Scientist: This site on a bacterial acid phosphatase mixes nonpolar helix surfaces with loops bearing both acidic and basic side chains. How can an antibody Fv cover the greasy parts without burying charges unpaired?

The target sequence is: MSVPRLIVFDLDFTLWDCGGVWCDCLCPPFRVQEQRIEDATGRLVRLYDDVHAILKHCDDQVISIALASRTEQPGWARELLTHLEITERFAYAEIYPSSKLRHFAALQQASGIAYEDMLFFDDEMRNIDEVGGLGVTSVFVREGLTAELFHASLNRFAEHRRCDPA

The starting binder is: VH: QVQLVQSGAEVVKPGASVKVSCKASGYNIAVYRLHWVRQAPGQGLEWIGSIIPGFDYTNYAQKFQGRATLTVDTSISTAYMELSRLRSDDTAVYYCTRKKYGNDYYLGVWGKGTTVTVSS VL: DIVMTQTPLSLSVTPGQPASISCKSSQSLLQSYANDLFSWYLQKPGQSPQSLIYKASNRVSGVPDRFSGSGSGTDFTLKISRVEAEDVGVYYCGQKDGARFTFGSGTKVEIK

Co-folded model of the target and the binder:
């Protein structure tokens, strides 16, 4: 069964929940308070329940992982990643406003990994459609990535490889 | 249909260990988080911990860290909760439970519970 | 850890009359986010807990419309518009804390 060579994650509503808003709608400064990360207005920033397990699984399977985020506040996103203590897990982090076509061009160039060998998770259909058009196996996420969806998506990746071998 | 079928009542002595089982059907036990919750007589619900078996990922409440061990045998779709160094205040009904759907915000599927009585 | 305080601890209700249960969370969160994490459960005599309300105000499928949840931030309320015999049991508030769950002490509802 084919395994992706790079798994790419969106941030907002895919890996983390920023109190129900996009991270660029938060109000810095950010602070760690009783093992919680909050913005200045008390919005809680946290990873979805299964994310640590998913990231650990990628490490255990020696699968490279990356970020692709369109946020208007790349500095805030990078600060939150540091507070969540997951920055070091990602081989690549493309965080800036633009179409995700730009993010994926940069990921392909930096990694040398073909689009057909990538698996992508995002909560916005426009990104799924655009990035899928590159040949990336792209998976729509509703209300955060779960272990079940992640597992099912590895199977979907393998099916795409069988139907469209590179 | 998702079902969680638990083992029968246990009577154990203080200082011993107990291992409660929870057989799952209707889903792949390896990829769903399973929770354990207990209820002492006349008391409220108390979360013990959770496990995602295929991801080798466990969490425990601080109170149970070092005493509770959660495992799963995926070949027979059965989860286990082992509690060591039992005391009389560990007498309780022990439940396995999970969200009905992975993105739910509540525990929607419950086993019927296993009564553990710690008695000298 | 989050501490959830329920009041009253017990409630004796004449059939057909309303009941109201309060729950206060020690966690200080923005109203909308706290609502997403908040749930109500009912444990009928001799049974496992069952879910009633999620995200503070949404009824779980199959729960009668006489049950309603409200509140925000740290203060939440469960109301039963007309208590029936089948509503007897212990009601628990619950709050999700990441992958963990914290429960209130419970409110026992009885029929007079």
């Amino acid at each position: 069964m084919s395994v992706p060579r790079l798994i790419v994650f969106d941030l907002d509503f895919t890996l983390w929940d920023c109190g129900g808003v996009w991270c660029d709608c938060l109000c810095p400064p950010f602070r760690v308070q009783e093992q919680r990360i909050e913005d200045a207005t008390g919005r809680l920033v946290r990873l979805y329940d299964d994310v640590h397990a998913i990231l650990k699984h990628c490490d255990d399977q020696v699968i490279s992982i990356a970020l692709a985020s369109r946020t208007e506040q790349p500095g805030w996103a990078r600060e939150l990643l540091t507070h969540l203590e997951i920055t070091e897990r990602f081989a690549y982090a493309e965080i800036y406003p633009s179409s995700k076509l730009r993010h994926f061009a940069a990921l392909q160039q930096a990694s040398g990994i073909a689009y057909e060998d990538m698996l992508f998770f995002d909560d916005e259909m426009r990104n799924i459609d655009e990035v899928g058009g590159l040949g990336v196996t792209s998976v729509f996420v509703r209300e955060g990535l779960t272990a079940e969806l992640f597992h099912a998506s590895l199977n979907r990746f393998a099916e795409h490889r069988r139907c469209d071998p590179a | 249909q998702v079902q969680l079928v638990q083992s029968g009542a246990e009577v154990v002595k203080p200082g011993a260990s107990v291992k409660v089982s929870c057989k799952a059907s209707g889903y792949n036990i390896a990829v769903y988080r399973l929770h354990w919750v207990r209820q002492a007589p006349g008391q409220g619900l108390e979360w013990i911990g959770s496990i995602i078996p295929g991801f080798d990922y466990t969490n425990y409440a601080q109170k149970f860290q070092g005493r509770a061990t959660l495992t799963v045998d995926t070949s027979i779709s059965t989860a286990y909760m082992e509690l060591s160094r039992l005391r009389s205040d560990d007498t309780a009904v022990y439940y396995c439970t999970r969200k009905k759907y992975g993105n739910d915000y509540y525990l929607g599927v419950w086993g019927k519970g296993t009564t553990v009585t710690v008695s000298s | 850890d989050i501490v959830m305080t329920q009041t009253p601890l017990s409630l004796s209700v004449t059939p057909g009359q309303p009941a109201s249960i309060s729950c206060k969370s020690s966690q200080s969160l923005l109203q909308s986010y706290a609502n997403d994490l908040f749930s109500w459960y009912l444990q009928k005599p001799g049974q496992s807990p069952q879910s009633l309300i999620y995200k503070a105000s949404n009824r779980v499928s199959g729960v009668p419309d006489r049950f309603s949840g409200s509140g925000s931030g740290t203060d939440f309320t469960l109301k039963i518009s007309r208590v029936e015999a089948e509503d007897v049991g212990v009601y628990y508030c619950g709050q999700k804390d990441g992958a963990r769950f914290t429960f209130g002490s419970g409110t026992k509802v009885e029929i007079k």

Colleague: Numbering runs sequentially along each chain, not by an antibody scheme. All structures and binding effects here are computed, from a prediction model's assessment of the interface, rather than measured.

Scientist: What do heavy-chain I52L and light-chain D36E do?

Colleague: Predicted binding is about level, so the parent sequence stays. The CDR-H2 leucine still rests against target A147 but leaves D50, and heavy-chain N103 gains a hydrogen bond to target E143's backbone. Neither acid at light-chain 36 makes lasting contact.

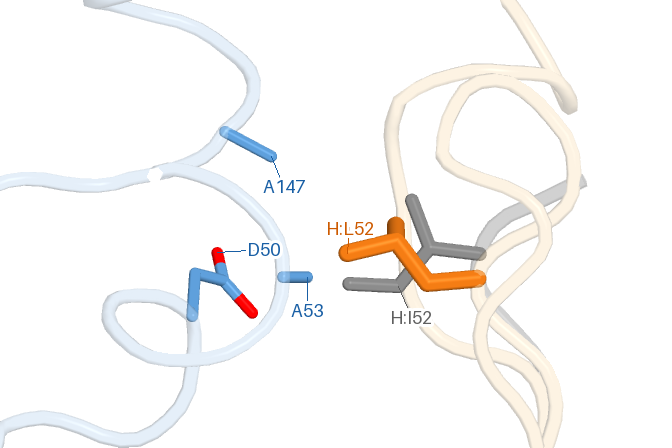
Heavy-chain I52L (old side chain gray, new orange) with target D50, A53 and A147 (blue). These views use one predicted model apiece and draw its polar contacts as dashes; the discussion ignores those that don't recur across predictions.

Scientist: And light-chain G98N?

Colleague: It is expected to help and enters the parent sequence. Both residues merely graze target R46 and D49 from CDR-L3. Heavy-chain V31 gains a backbone hydrogen bond with target E148, so the benefit may be indirect.

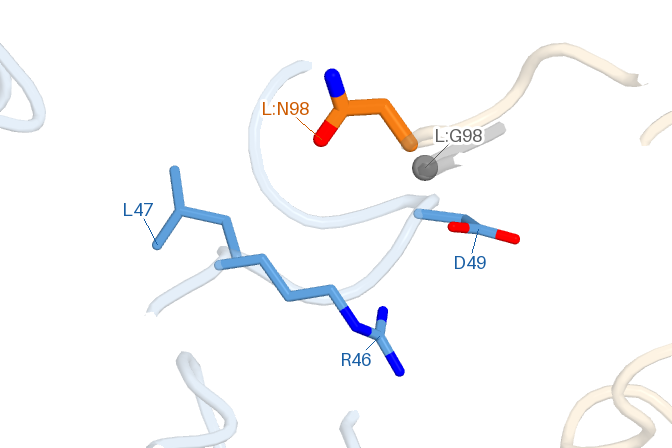
Light-chain G98N with target R46, L47 and D49.

Scientist: How about heavy-chain G54T and Y57W with light-chain L30Q?

Colleague: That candidate underperforms badly in silico and is dropped. Tryptophan keeps tyrosine's contacts with target H52, A53 and K56, threonine brushes H151 instead of H57, and glutamine loses only marginal contacts. These differences don't explain the fall.

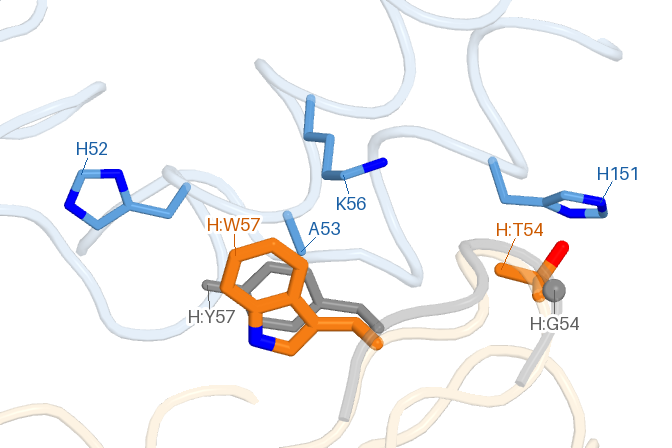
Heavy-chain Y57W and G54T with target H52, A53, K56 and H151.

Scientist: Heavy-chain Y57I with light-chain Q27D and A99P?

Colleague: They are expected to hurt greatly and aren't kept. The original residues lie against the target's H52–K56 helix, R36 and D49, respectively. The candidate cannot be placed reliably; losing the broad aromatic ring is one possible cause.

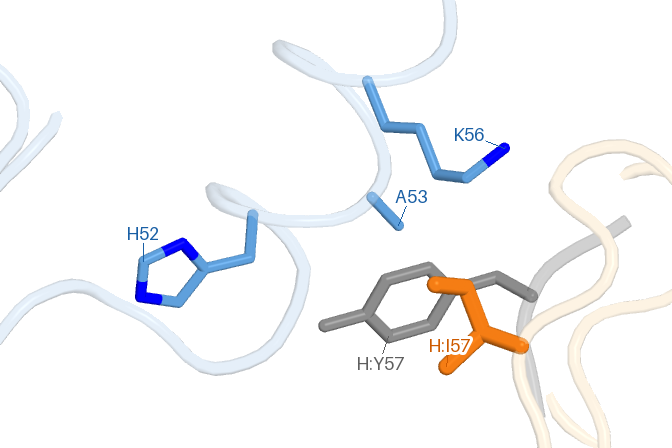
Heavy-chain Y57I with target H52, A53 and K56.

Scientist: What about light-chain Q31R and L37V?

Colleague: Predicted binding hardly shifts, and the parent sequence stands. Arginine packs against target R46, bringing like charges together, while valine loses leucine's faint contacts. A new salt bridge from light-chain D97 to target R46 may offset the repulsion.

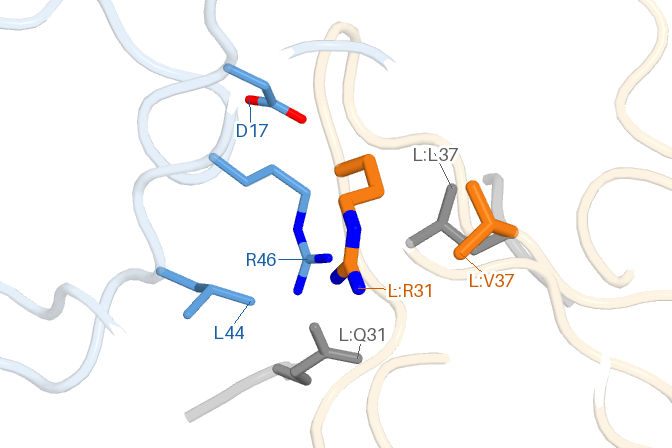
Light-chain Q31R and L37V with target D17, L44 and R46, the old binder overlaid on the new pose.

Scientist: Heavy-chain Y32F with light-chain L30G and Y33F?

Colleague: This candidate is predicted to bind more tightly and becomes the parent sequence. Light-chain Y33 only skims target G42, whereas phenylalanine settles against target D17, G19 and R46. Shedding the hydroxyl, or glycine's flexibility, may let CDR-L1 seat better, though neither is isolated. Heavy-chain F32 retains contact with target E148, and heavy-chain D56's backbone gains a hydrogen bond to target K56.

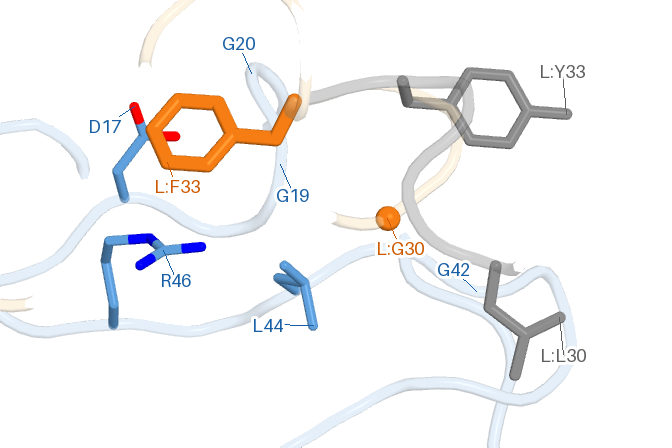
Light-chain Y33F and L30G with target D17, G19, G42, L44 and R46, the old binder overlaid on the new pose.

Scientist: What happens with heavy-chain I52F and G54D?

Colleague: Much weaker binding is predicted, so both are discarded. Isoleucine sits against target A147 and glycine near H57. No dependable pose emerges, but a larger ring might crowd this spot, and aspartate might strain the loop.

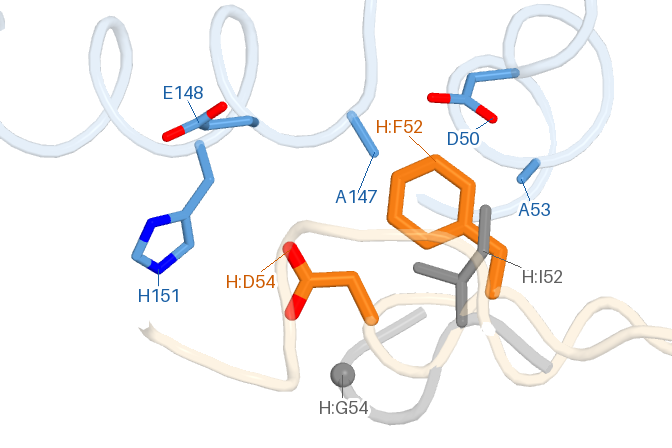
Heavy-chain I52F and G54D, overlaid on the earlier pose, with target D50, A53, A147, E148 and H151.

Scientist: Heavy-chain F55L and Y57I with light-chain S32I?

Colleague: The set underperforms severely in silico and is left behind. Heavy-chain F55 spans target A53, I54, H57, A147 and F150, with the tyrosine alongside, while serine hydrogen-bonds to target G19's backbone. The new contacts are uncertain, but smaller aliphatic groups probably cover these helices poorly.

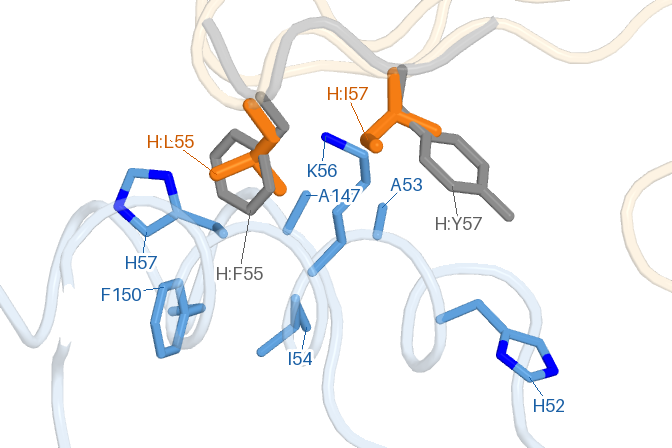
Heavy-chain F55L and Y57I with target H52, A53, I54, K56, H57, A147 and F150.

Scientist: And heavy-chain R33H and I52L with light-chain L37D?

Colleague: They are expected to make little difference and aren't adopted. Histidine hydrogen-bonds to target D50, replacing arginine's salt bridge there and its bond to D49's backbone. Aspartate turns packing against target R46 into a salt bridge, perhaps compensating. Heavy-chain L52 still meets target A147.

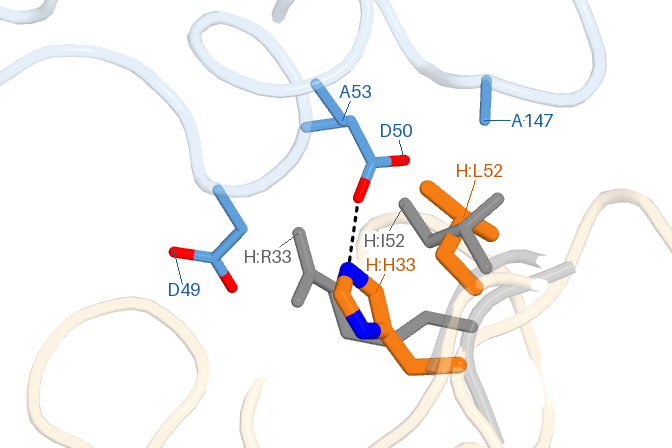
Heavy-chain I52L and R33H with target D49, D50, A53 and A147.

Scientist: Light-chain G30E and N98L?

Colleague: This pair is predicted to bind far more weakly, leaving the parent sequence unchanged. Glutamate loses glycine's glancing contacts with target G42 and L44; leucine, like asparagine, hardly reaches R46 and D49. Such small shifts leave the result unexplained.

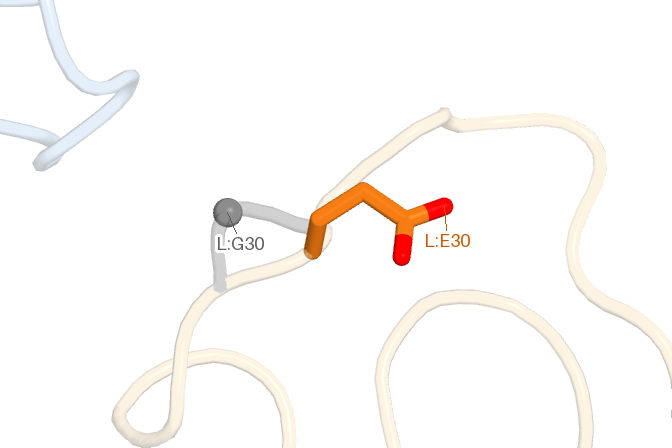
Light-chain G30E, the old binder overlaid on the new pose, with no target residue near enough to draw.

Scientist: What of heavy-chain V31Q and F55N with light-chain A99N?

Colleague: They are expected to hurt substantially, and none is retained. Valine contacts target E148 and H151, alanine meets D49, and phenylalanine bridges two helices. The candidate's placement is unresolved, but small, polar asparagine seems ill suited to phenylalanine's largely nonpolar patch.

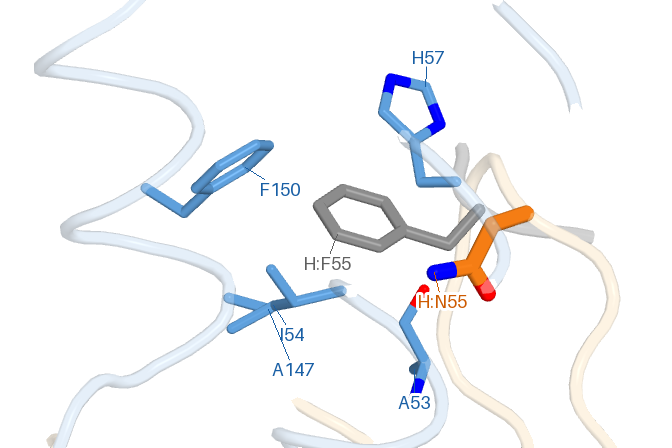
Heavy-chain F55N, overlaid on the earlier pose, with target A53, I54, H57, A147 and F150.

Scientist: Heavy-chain I52P alone?

Colleague: In silico it underperforms by a wide margin and is set aside. Isoleucine touches target A147; with proline there is no trustworthy pose. Proline restricts the backbone and lacks an amide hydrogen, so it may distort CDR-H2.

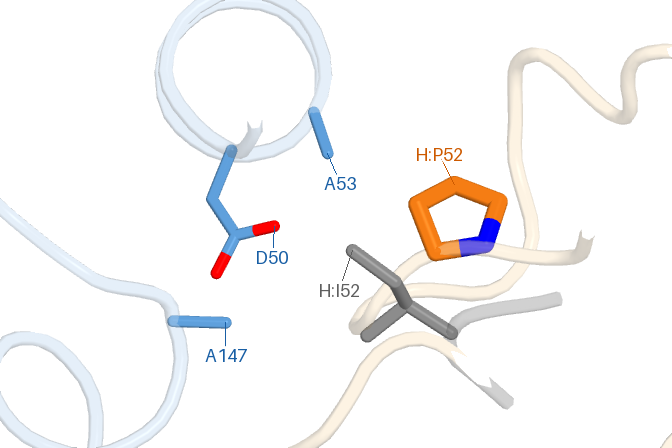
Heavy-chain I52P, overlaid on the earlier pose, with target D50, A53 and A147.

Scientist: Heavy-chain P53A with light-chain S32Y?

Colleague: This candidate outperforms the parent sequence in silico and replaces it. Tyrosine trades serine's hydrogen bond to target G19 for packing against target R36, whose flat, charged group suits aromatic rings. Heavy-chain 53 makes no stable contact either way, though it could influence loop shape.

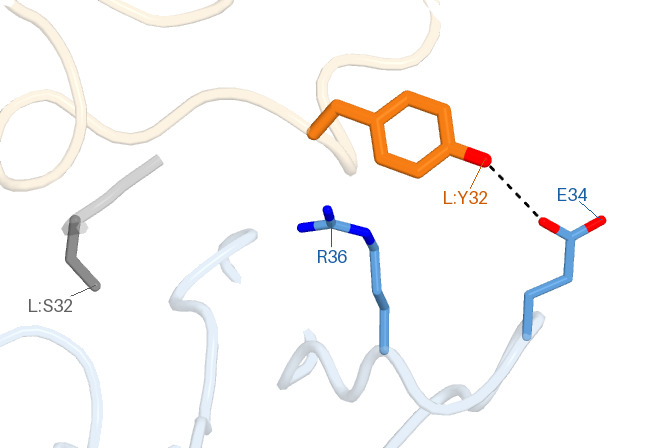
Light-chain S32Y with target E34 and R36, the old binder overlaid on the new pose.

Scientist: Heavy-chain I52L with light-chain N35K and D36L?

Colleague: Tighter binding is predicted, and all three carry forward. Light-chain D36L removes a negative charge near target D17, which light-chain Y32 now packs against and hydrogen-bonds to. That relief plausibly outweighs some lost light-chain contacts with target R46 and D49. Heavy-chain L52 adds target D50 to its A147 contact, while light-chain 35 stays uninvolved. Individual contributions remain unknown.

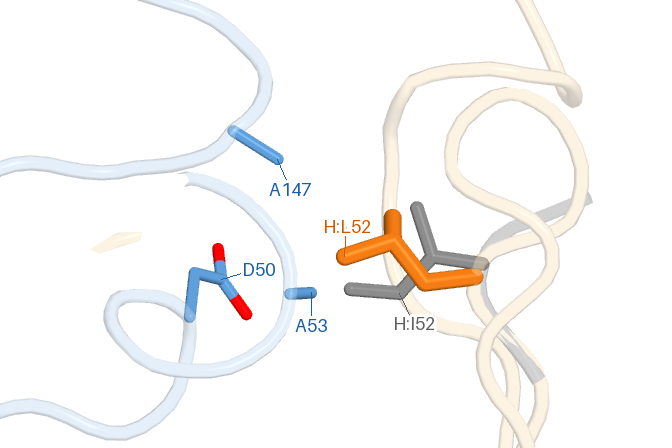
Heavy-chain I52L with target D50, A53 and A147.

Scientist: Which design is best overall?

Colleague: That one, with a confidently modelled interface, is predicted to bind far more tightly than the start. It carries heavy-chain Y32F, I52L and P53A, plus light-chain L30G, S32Y, Y33F, N35K, D36L and G98N.

Its sequence is: VH: QVQLVQSGAEVVKPGASVKVSCKASGYNIAVFRLHWVRQAPGQGLEWIGSILAGFDYTNYAQKFQGRATLTVDTSISTAYMELSRLRSDDTAVYYCTRKKYGNDYYLGVWGKGTTVTVSS VL: DIVMTQTPLSLSVTPGQPASISCKSSQSLGQYFAKLLFSWYLQKPGQSPQSLIYKASNRVSGVPDRFSGSGSGTDFTLKISRVEAEDVGVYYCGQKDNARFTFGSGTKVEIK

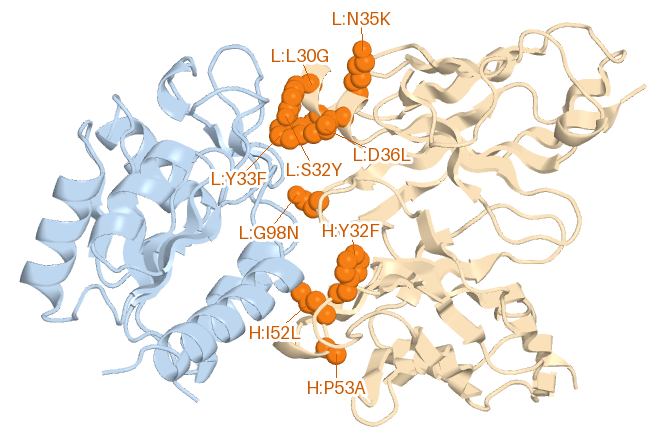
The final complex, target pale blue and binder pale orange, with side chains differing from the start as orange spheres.

Scientist: So what does this target want?

Colleague: The predictions favor heavy-chain F55 and Y57 as aromatic cover for the helices, leucine or isoleucine at heavy-chain 52, and nonpolar heavy-chain V31 and F32 against target E148. Complementary charges pair heavy-chain R33 with target D50, heavy-chain K99 and light-chain K96 with target D49, and light-chain D97 with target R46. Aromatic light-chain Y32 and F33 cover the target's D17–G19 loop, preferably without a binder acid nearby.

They disfavor proline at heavy-chain 52. Less certainly, because these changes come in groups, they also disfavor phenylalanine there, replacing heavy-chain G54, removing the rings at heavy-chain 55 or 57, and long polar side chains at light-chain 30.